Researcher: The target is a CdiI immunity protein domain-containing protein from Curtobacterium.

Target sequence: MEDEDFYREVIRRAPRTTSLLGVEFNLDWQFDWPDAESVLVQDLDDAPLRDNEVLQTELDYLLNVLGTDSSVDDFFTYIDSGLDPLAETGQTSRTWLIGLRDRAARNVRNGDPVERGQTGEVL

Starting binder: MSLRDRFFELIESDEFREYVRNREYRRRIEQYLRFIMIELYEYGDEDVAEFYLDDFEEFMERIRRRLQ

This is the structural model for those sequences.
């Protein structure tokens, strides 16, 4: 089963991203969250800098080995992700992942949330 | 303590039994168990298993704080 061995390797190489997509965005995630943006605020924007650095590195790998929307969709299915990027944003799945990577990269450039002095949040 | 011992101690805990019955947390717990079991028992990659177990323990701690 070449495809299963491949996606298991992806899980091993991208564990933080797999946790975001498969644990936080589990099949019932919409019972816990009003939208995908709320999850990304918690797991990227409000997360420590280290988490965003790891996500950026993992997503660079992931986008290199998942070259098509179909391959991204198959990975989401394999990990039982409940996230449907088309329904959430109108983006195809790979385009959504590119946006996720860019968000992590932006957070890395901007530094820790506490040190960024965000309006409407803790000092 | 080995990773397997840490994992067994966690899933035998009263906290685990309480949280896995709670609809709000059950699905995330099930996914953690799946990913931990894959790495701990099928592939034997302890670094990745430890990553998921550490993450799961942190999640459990967040639940504990929320319920206090």
């Amino acid at each position: 089963m070449e495809d299963e061995d491949f996606y298991r390797e992806v899980i091993r190489r991208a564990p933080r991203t797999t946790s975001l997509l498969g644990v936080e965005f589990n099949l019932d995630w919409q019972f816990d969250w009003p939208d995908a943006e709320s999850v990304l605020v918690q797991d990227l924007d409000d997360a420590p800098l280290r988490d965003n650095e790891v996500l950026q590195t993992e997503l660079d790998y992931l986008l290199n080995v998942l070259g098509t929307d179909s391959s991204v969709d198959d990975f989401f299915t394999y990990i039982d992700s409940g996230l449907d990027p088309l329904a959430e944003t109108g983006q195809t799945s790979r385009t959504w992942l590119i946006g996720l990577r860019d968000r992590a990269a932006r957070n890395v450039r901007n530094g820790d949330p506490v040190e960024r002095g965000q309006t409407g949040e803790v000092l | 303590m080995s990773l397997r011992d840490r994992f067994f101690e966690l899933i035998e805990s009263d906290e685990f039994r309480e949280y896995v019955r709670n609809r709000e947390y059950r699905r995330r717990i099930e996914q953690y168990l799946r990913f931990i079991m894959i790495e701990l028992y099928e592939y034997g990659d302890e670094d990745v298993a430890e990553f998921y177990l550490d993450d799961f323990e942190e999640f459990m701690e967040r639940i504990r704080r929320r319920l206090q």

Modeller: All structures and binding outcomes here are computed predictions, not measurements.

Researcher: Should Y32K+E39D bind worse than the starting design, our first baseline?

Modeller: Yes, it is predicted to bind far worse. In the baseline, binder Y32 rests against target V23 and binder E39 against target R12, while the variant has no reliable docked position. A charged lysine may suit valine poorly, and aspartate has less reach than glutamate, but neither edit can be blamed individually.

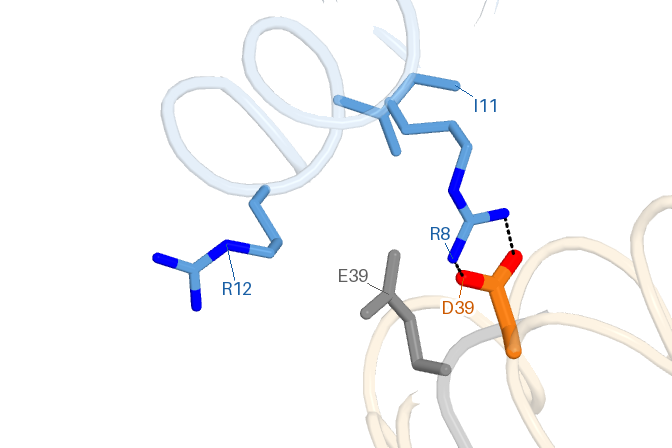
E39D near target R8, I11 and R12, with the old side chain gray, the new one orange and target residues blue. Throughout, dashed lines are the polar contacts of just the one model drawn; the discussion ignores those that don't recur across predictions.

Researcher: I'm worried Y52F might wreck binding. Should I be?

Modeller: No, it should enhance it. This residue in the binder's fourth helix keeps its contacts with target I11 and P15 and adds T18 and S19. Removing the hydroxyl probably lets the ring settle more closely against that largely nonpolar stretch of helix. Y52F joins the baseline.

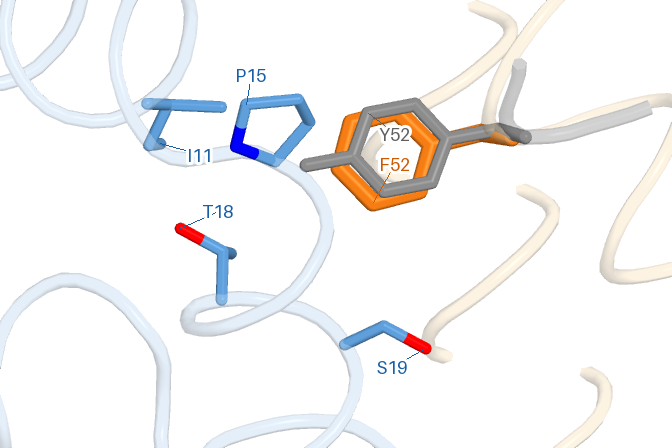
Y52F with target I11, P15, T18 and S19.

Researcher: True or false: R28S+R62Y strengthens binding.

Modeller: False; predicted binding gets much weaker. Binder R28, in the third helix, lies against target V23 and forms salt bridges with target E24 and D32. Serine trades all that for a hydrogen bond to target N26. Binder Y62 only grazes target D32, and a new salt bridge from binder E39 to target R8 does not rescue the pair. Losing the arginine at 28 is a plausible cause, though it is not isolated.

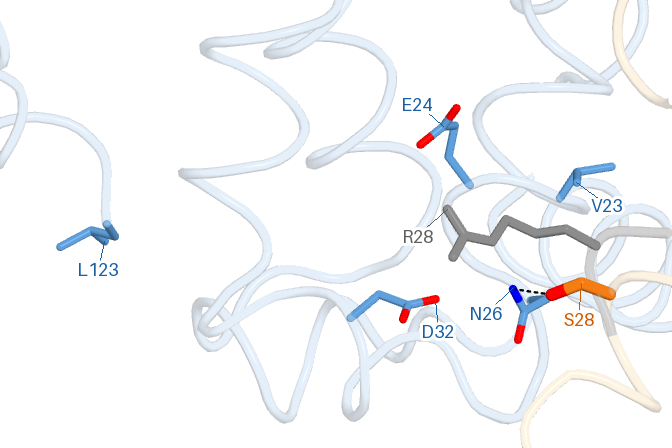
R28S with target V23, E24, N26 and D32.

Researcher: Verdict on Y25R?

Modeller: Strongly detrimental in the prediction, with no dependable binding arrangement. Y25, in the binder's third helix, has no lasting contact with the target, so lost contacts cannot explain this. It may help support the binder's own structure.

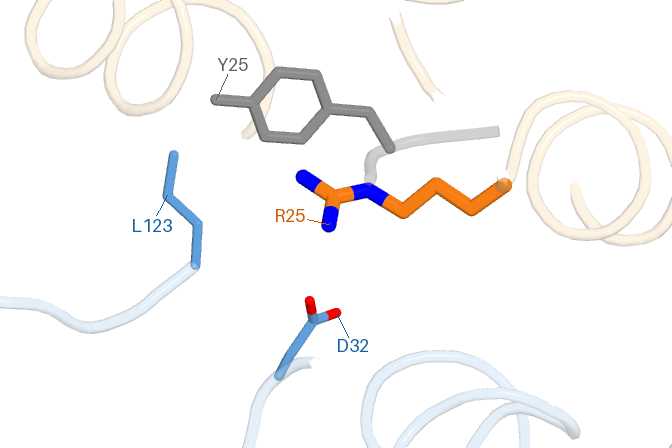
Y25R laid onto the baseline's pose, near target D32 and L123.

Researcher: Should Y32N bind worse than the baseline?

Modeller: Yes, far worse by prediction, and again the binder finds no convincing placement. This time position 32 changes alone. Asparagine is small and polar, so the result suggests that target V23 needs the broad cover of the tyrosine ring. That also fits the earlier lysine variant.

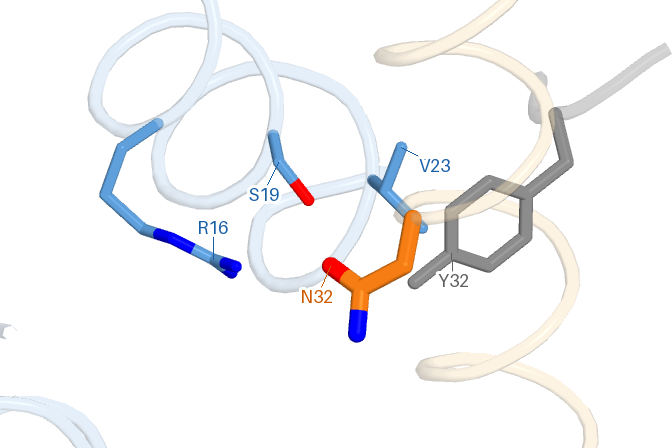
Y32N laid onto the baseline's pose, with target R16, S19 and V23.

Researcher: Should I worry that R27A might spoil binding?

Modeller: Yes, binding is predicted to worsen. Alanine in the binder's third helix still touches N26 and D28 in a target loop, but the arginine's salt bridge to D28 is gone. The charge pairing seems to add something that simple contact cannot.

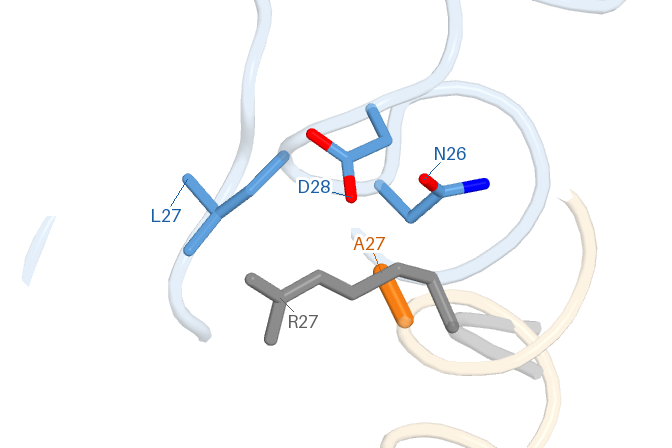
R27A with target N26, L27 and D28.

Researcher: True or false: D45Y tightens binding.

Modeller: False; it is expected to be far weaker, with no trustworthy docking. D45 sits in the loop between the binder's third and fourth helices, where it touches target R12 and forms a salt bridge with it. Tyrosine removes the complementary charge, and its bulk may also disturb the turn.

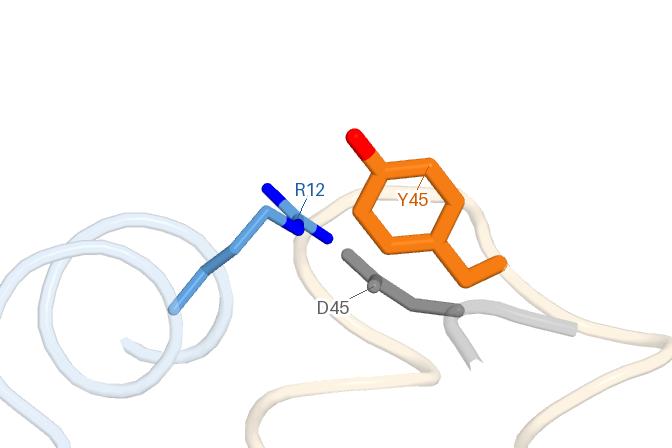
D45Y laid onto the baseline's pose, beside target R12.

Researcher: What is the verdict on F51L?

Modeller: Very detrimental, as modelled. F51, in the binder's fourth helix, lies against target P15 and R16, whereas leucine reaches only P15. Binder Q31 also stops packing against target G22, and binder D55 loses its hydrogen bond to target S19. The flat ring may help seat the neighbouring interface as well.

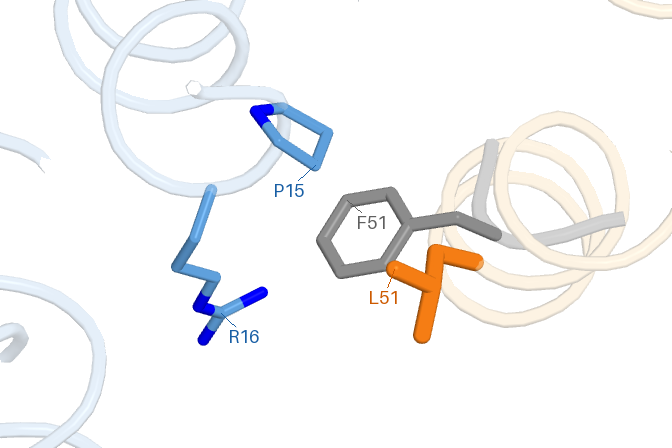
F51L with target P15 and R16.

Researcher: Would you expect F52E to bind worse than the baseline?

Modeller: Yes, much worse, and no credible complex emerges. Binder F52 covers target I11, P15, T18 and S19. Glutamate would bury a charge there with no positive partner among those residues. Since phenylalanine also beats tyrosine, this spot appears to favor a fully nonpolar side chain.

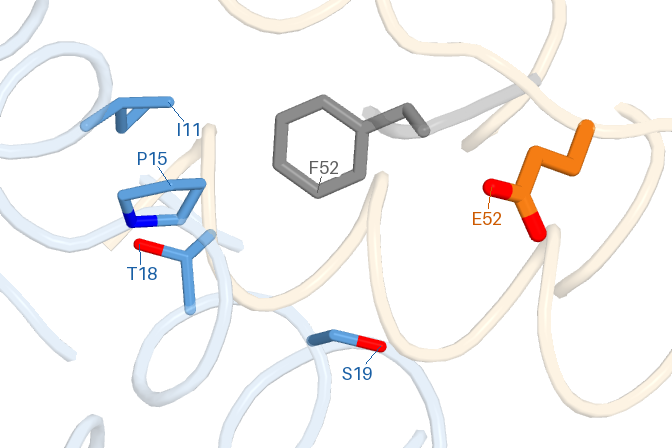
F52E laid onto the baseline's pose, with target I11, P15, T18 and S19.

Researcher: Could R65F hurt binding?

Modeller: Yes, the prediction is for weaker binding. Position 65 lies near the end of the binder's last helix, and neither arginine nor phenylalanine keeps a stable contact with the target. The contacts leave this result unexplained.

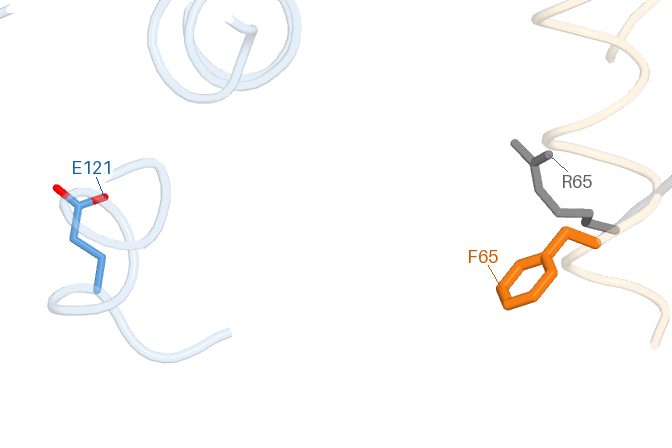
R65F with target E121.

Researcher: True or false: R34K improves binding.

Modeller: False; predicted binding is essentially unchanged. Lysine in the binder's third helix keeps the salt bridge to target D80, but loses arginine's hydrogen bond to the backbone of target Y78 and its packing against I79. Elsewhere, binder R27 gains target L27, while binder D45 and F52 pack less against target R12 and P15. Positive charge may be the main requirement at 34. The baseline keeps arginine.

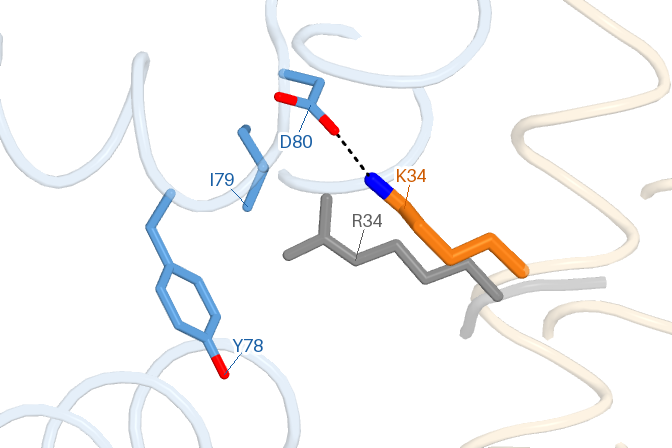
R34K with target Y78, I79 and D80.

Researcher: Your verdict on Y25Q?

Modeller: Detrimental, according to the prediction. Glutamine adds a hydrogen bond to target D32 where tyrosine has no steady partner. Binder R27 also gains target L27, and binder E24 no longer sits close to the like-charged target D32. These apparent gains do not explain the decline, which again hints at a structural role for the tyrosine.

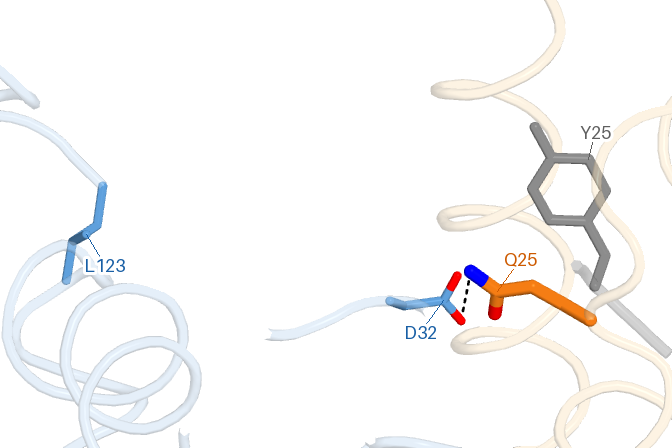
Y25Q with target D32 and L123.

Researcher: Should Y25I+R62I bind worse than the baseline?

Modeller: Yes, it should bind far worse, and its placement on the target is unresolved. Neither original binder residue holds a steady target contact, so the contacts offer no explanation. The edits cannot be separated, although every variant that replaces Y25 has now fared worse.

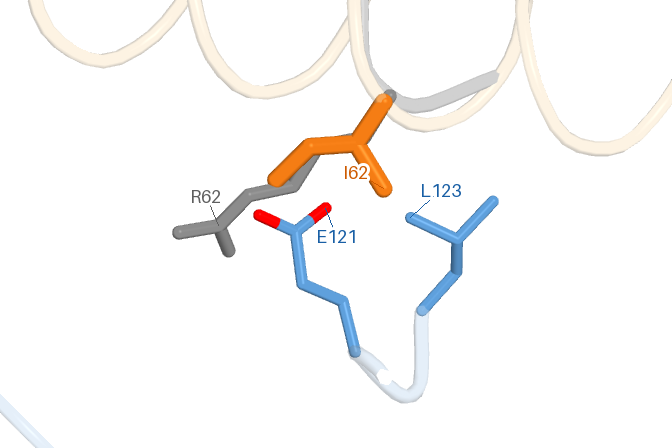
R62I laid onto the baseline's pose, with target E121 and L123.

Researcher: I'm worried about F51Y. Should I be?

Modeller: Yes, modelled binding worsens, though less than with leucine. Tyrosine keeps target P15 and R16 and adds S19, while elsewhere binder R34 loses its packing against target I79 and binder E24 moves off target D32. Keeping the ring seems to limit the damage, but the hydroxyl may be awkward to accommodate.

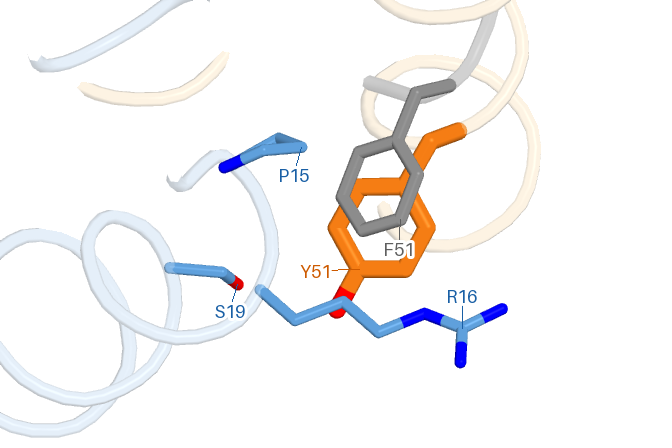
F51Y with target P15, R16 and S19.

Researcher: True or false: E24P+R27E strengthens binding.

Modeller: False; computed binding is much weaker. Proline in the binder's loop removes the negative charge near target D32 and hardly touches it. Binder E27 contacts target N26, L27 and D28, but now faces D28 with a like charge instead of a salt bridge. Binder F52 also loses target P15. Repulsion at 27 would fit the alanine result, though the proline may contribute too.

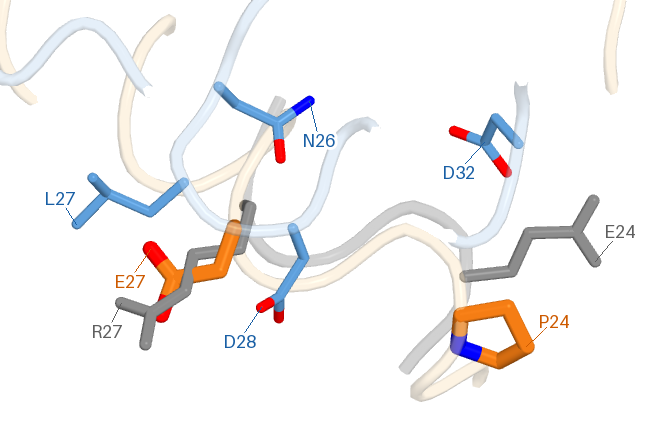
E24P+R27E with target N26, L27, D28 and D32.

Researcher: Verdict on E39M?

Modeller: Beneficial, as predicted. In the baseline, E39 in the binder's third helix only brushes target I11 and R12. Methionine packs against both and against R8, and binder Y43 gains packing and a hydrogen bond with target E9. Despite their positive tips, arginines have long nonpolar stems, which together with I11 probably suit a flexible hydrophobic side chain. E39M joins Y52F in the baseline.

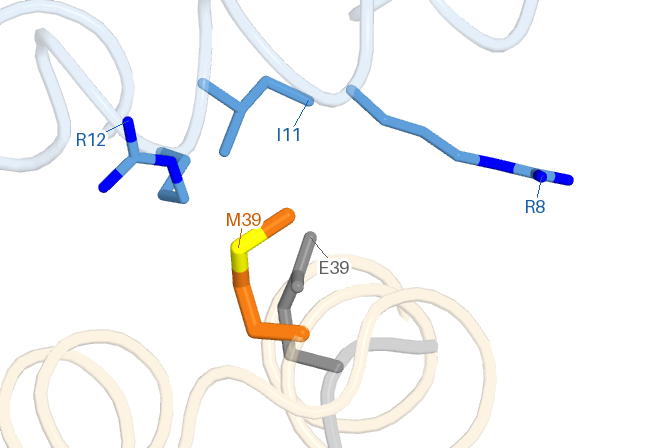
E39M with target R8, I11 and R12.

Researcher: Should D55E+F59Y bind worse than the baseline?

Modeller: No, it should bind better. Both edits are in the binder's fourth helix. In the current baseline, D55 only hydrogen-bonds to target S19, while the longer glutamate keeps that bond and also forms a salt bridge with target R16. Position 59 has no consistent target contact either way. The extra reach is a plausible explanation, but neither edit is tested alone, and both carry forward.

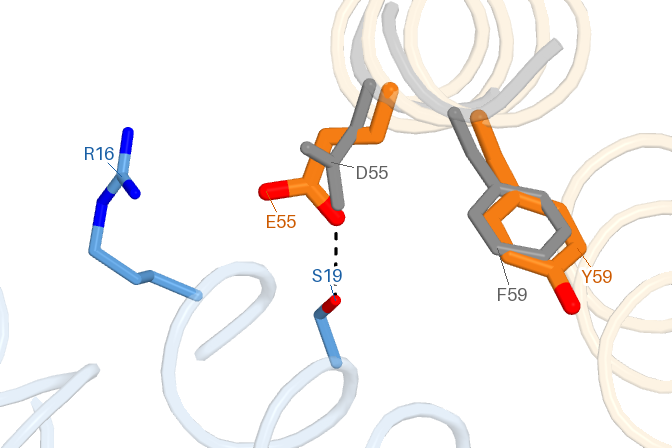
D55E+F59Y with target R16 and S19.

Researcher: Might Y43M+E55S wreck binding?

Modeller: Yes, binding is predicted to worsen sharply, leaving no well-defined complex. Y43, in the binder's third helix, lies against target R8, E9 and R12 and hydrogen-bonds to E9, which methionine is poorly equipped to do. Serine at 55 lacks the charge for the salt bridge to target R16. Either loss could matter, and the baseline stands.

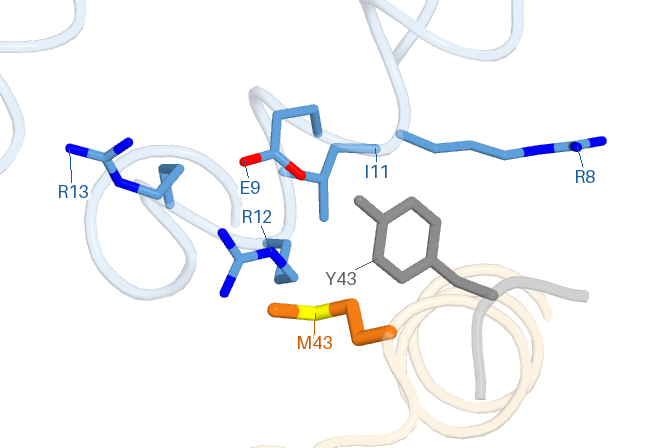
Y43M laid onto the baseline's pose, with target R8, E9, I11, R12 and R13.

Researcher: Which design comes out best overall?

Modeller: The one carrying E39M+Y52F+D55E+F59Y. It is predicted to bind far better than the starting design, and its modelled interface is confident.

Final binder: MSLRDRFFELIESDEFREYVRNREYRRRIEQYLRFIMIMLYEYGDEDVAEFFLDEFEEYMERIRRRLQ

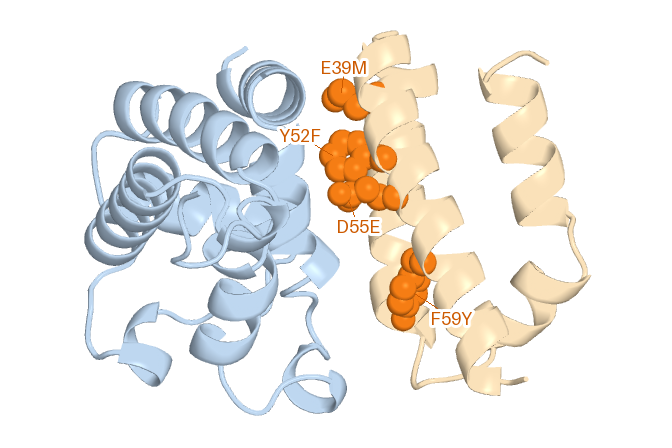
The final complex, with the target pale blue, the binder pale orange and side chains that differ from the start as orange spheres.

Researcher: What does this target want from a binder?

Modeller: The predictions favor nonpolar cover along the target's helical surface from I11 to V23, supplied by the binder's third and fourth helices. That means phenylalanine at binder positions 51 and 52, methionine at 39 and tyrosine at 32. Binder F35 covers target I11, T18, G22, V23 and I79, and binder Q31 hydrogen-bonds to the backbone of target G22 and I79, though neither is tested by an edit.

Around that core, they favor complementary charges. Binder R27 pairs with target D28, binder arginine or lysine at 34 with target D80, and binder D45 with target R12. Binder R28 with target E24, binder E55 with target R16 and binder Y43 with target E9 also look useful, although that evidence comes from paired edits. Binder E42 adds an untested salt bridge to target R8.

They argue against shrinking the aromatic side chains at 32 and 51, adding hydroxyls at 51 or 52, burying a charge at 52, or facing target D28 with an acid. They also favor keeping binder Y25 and R65, since even a residue without steady target contacts can matter to predicted binding.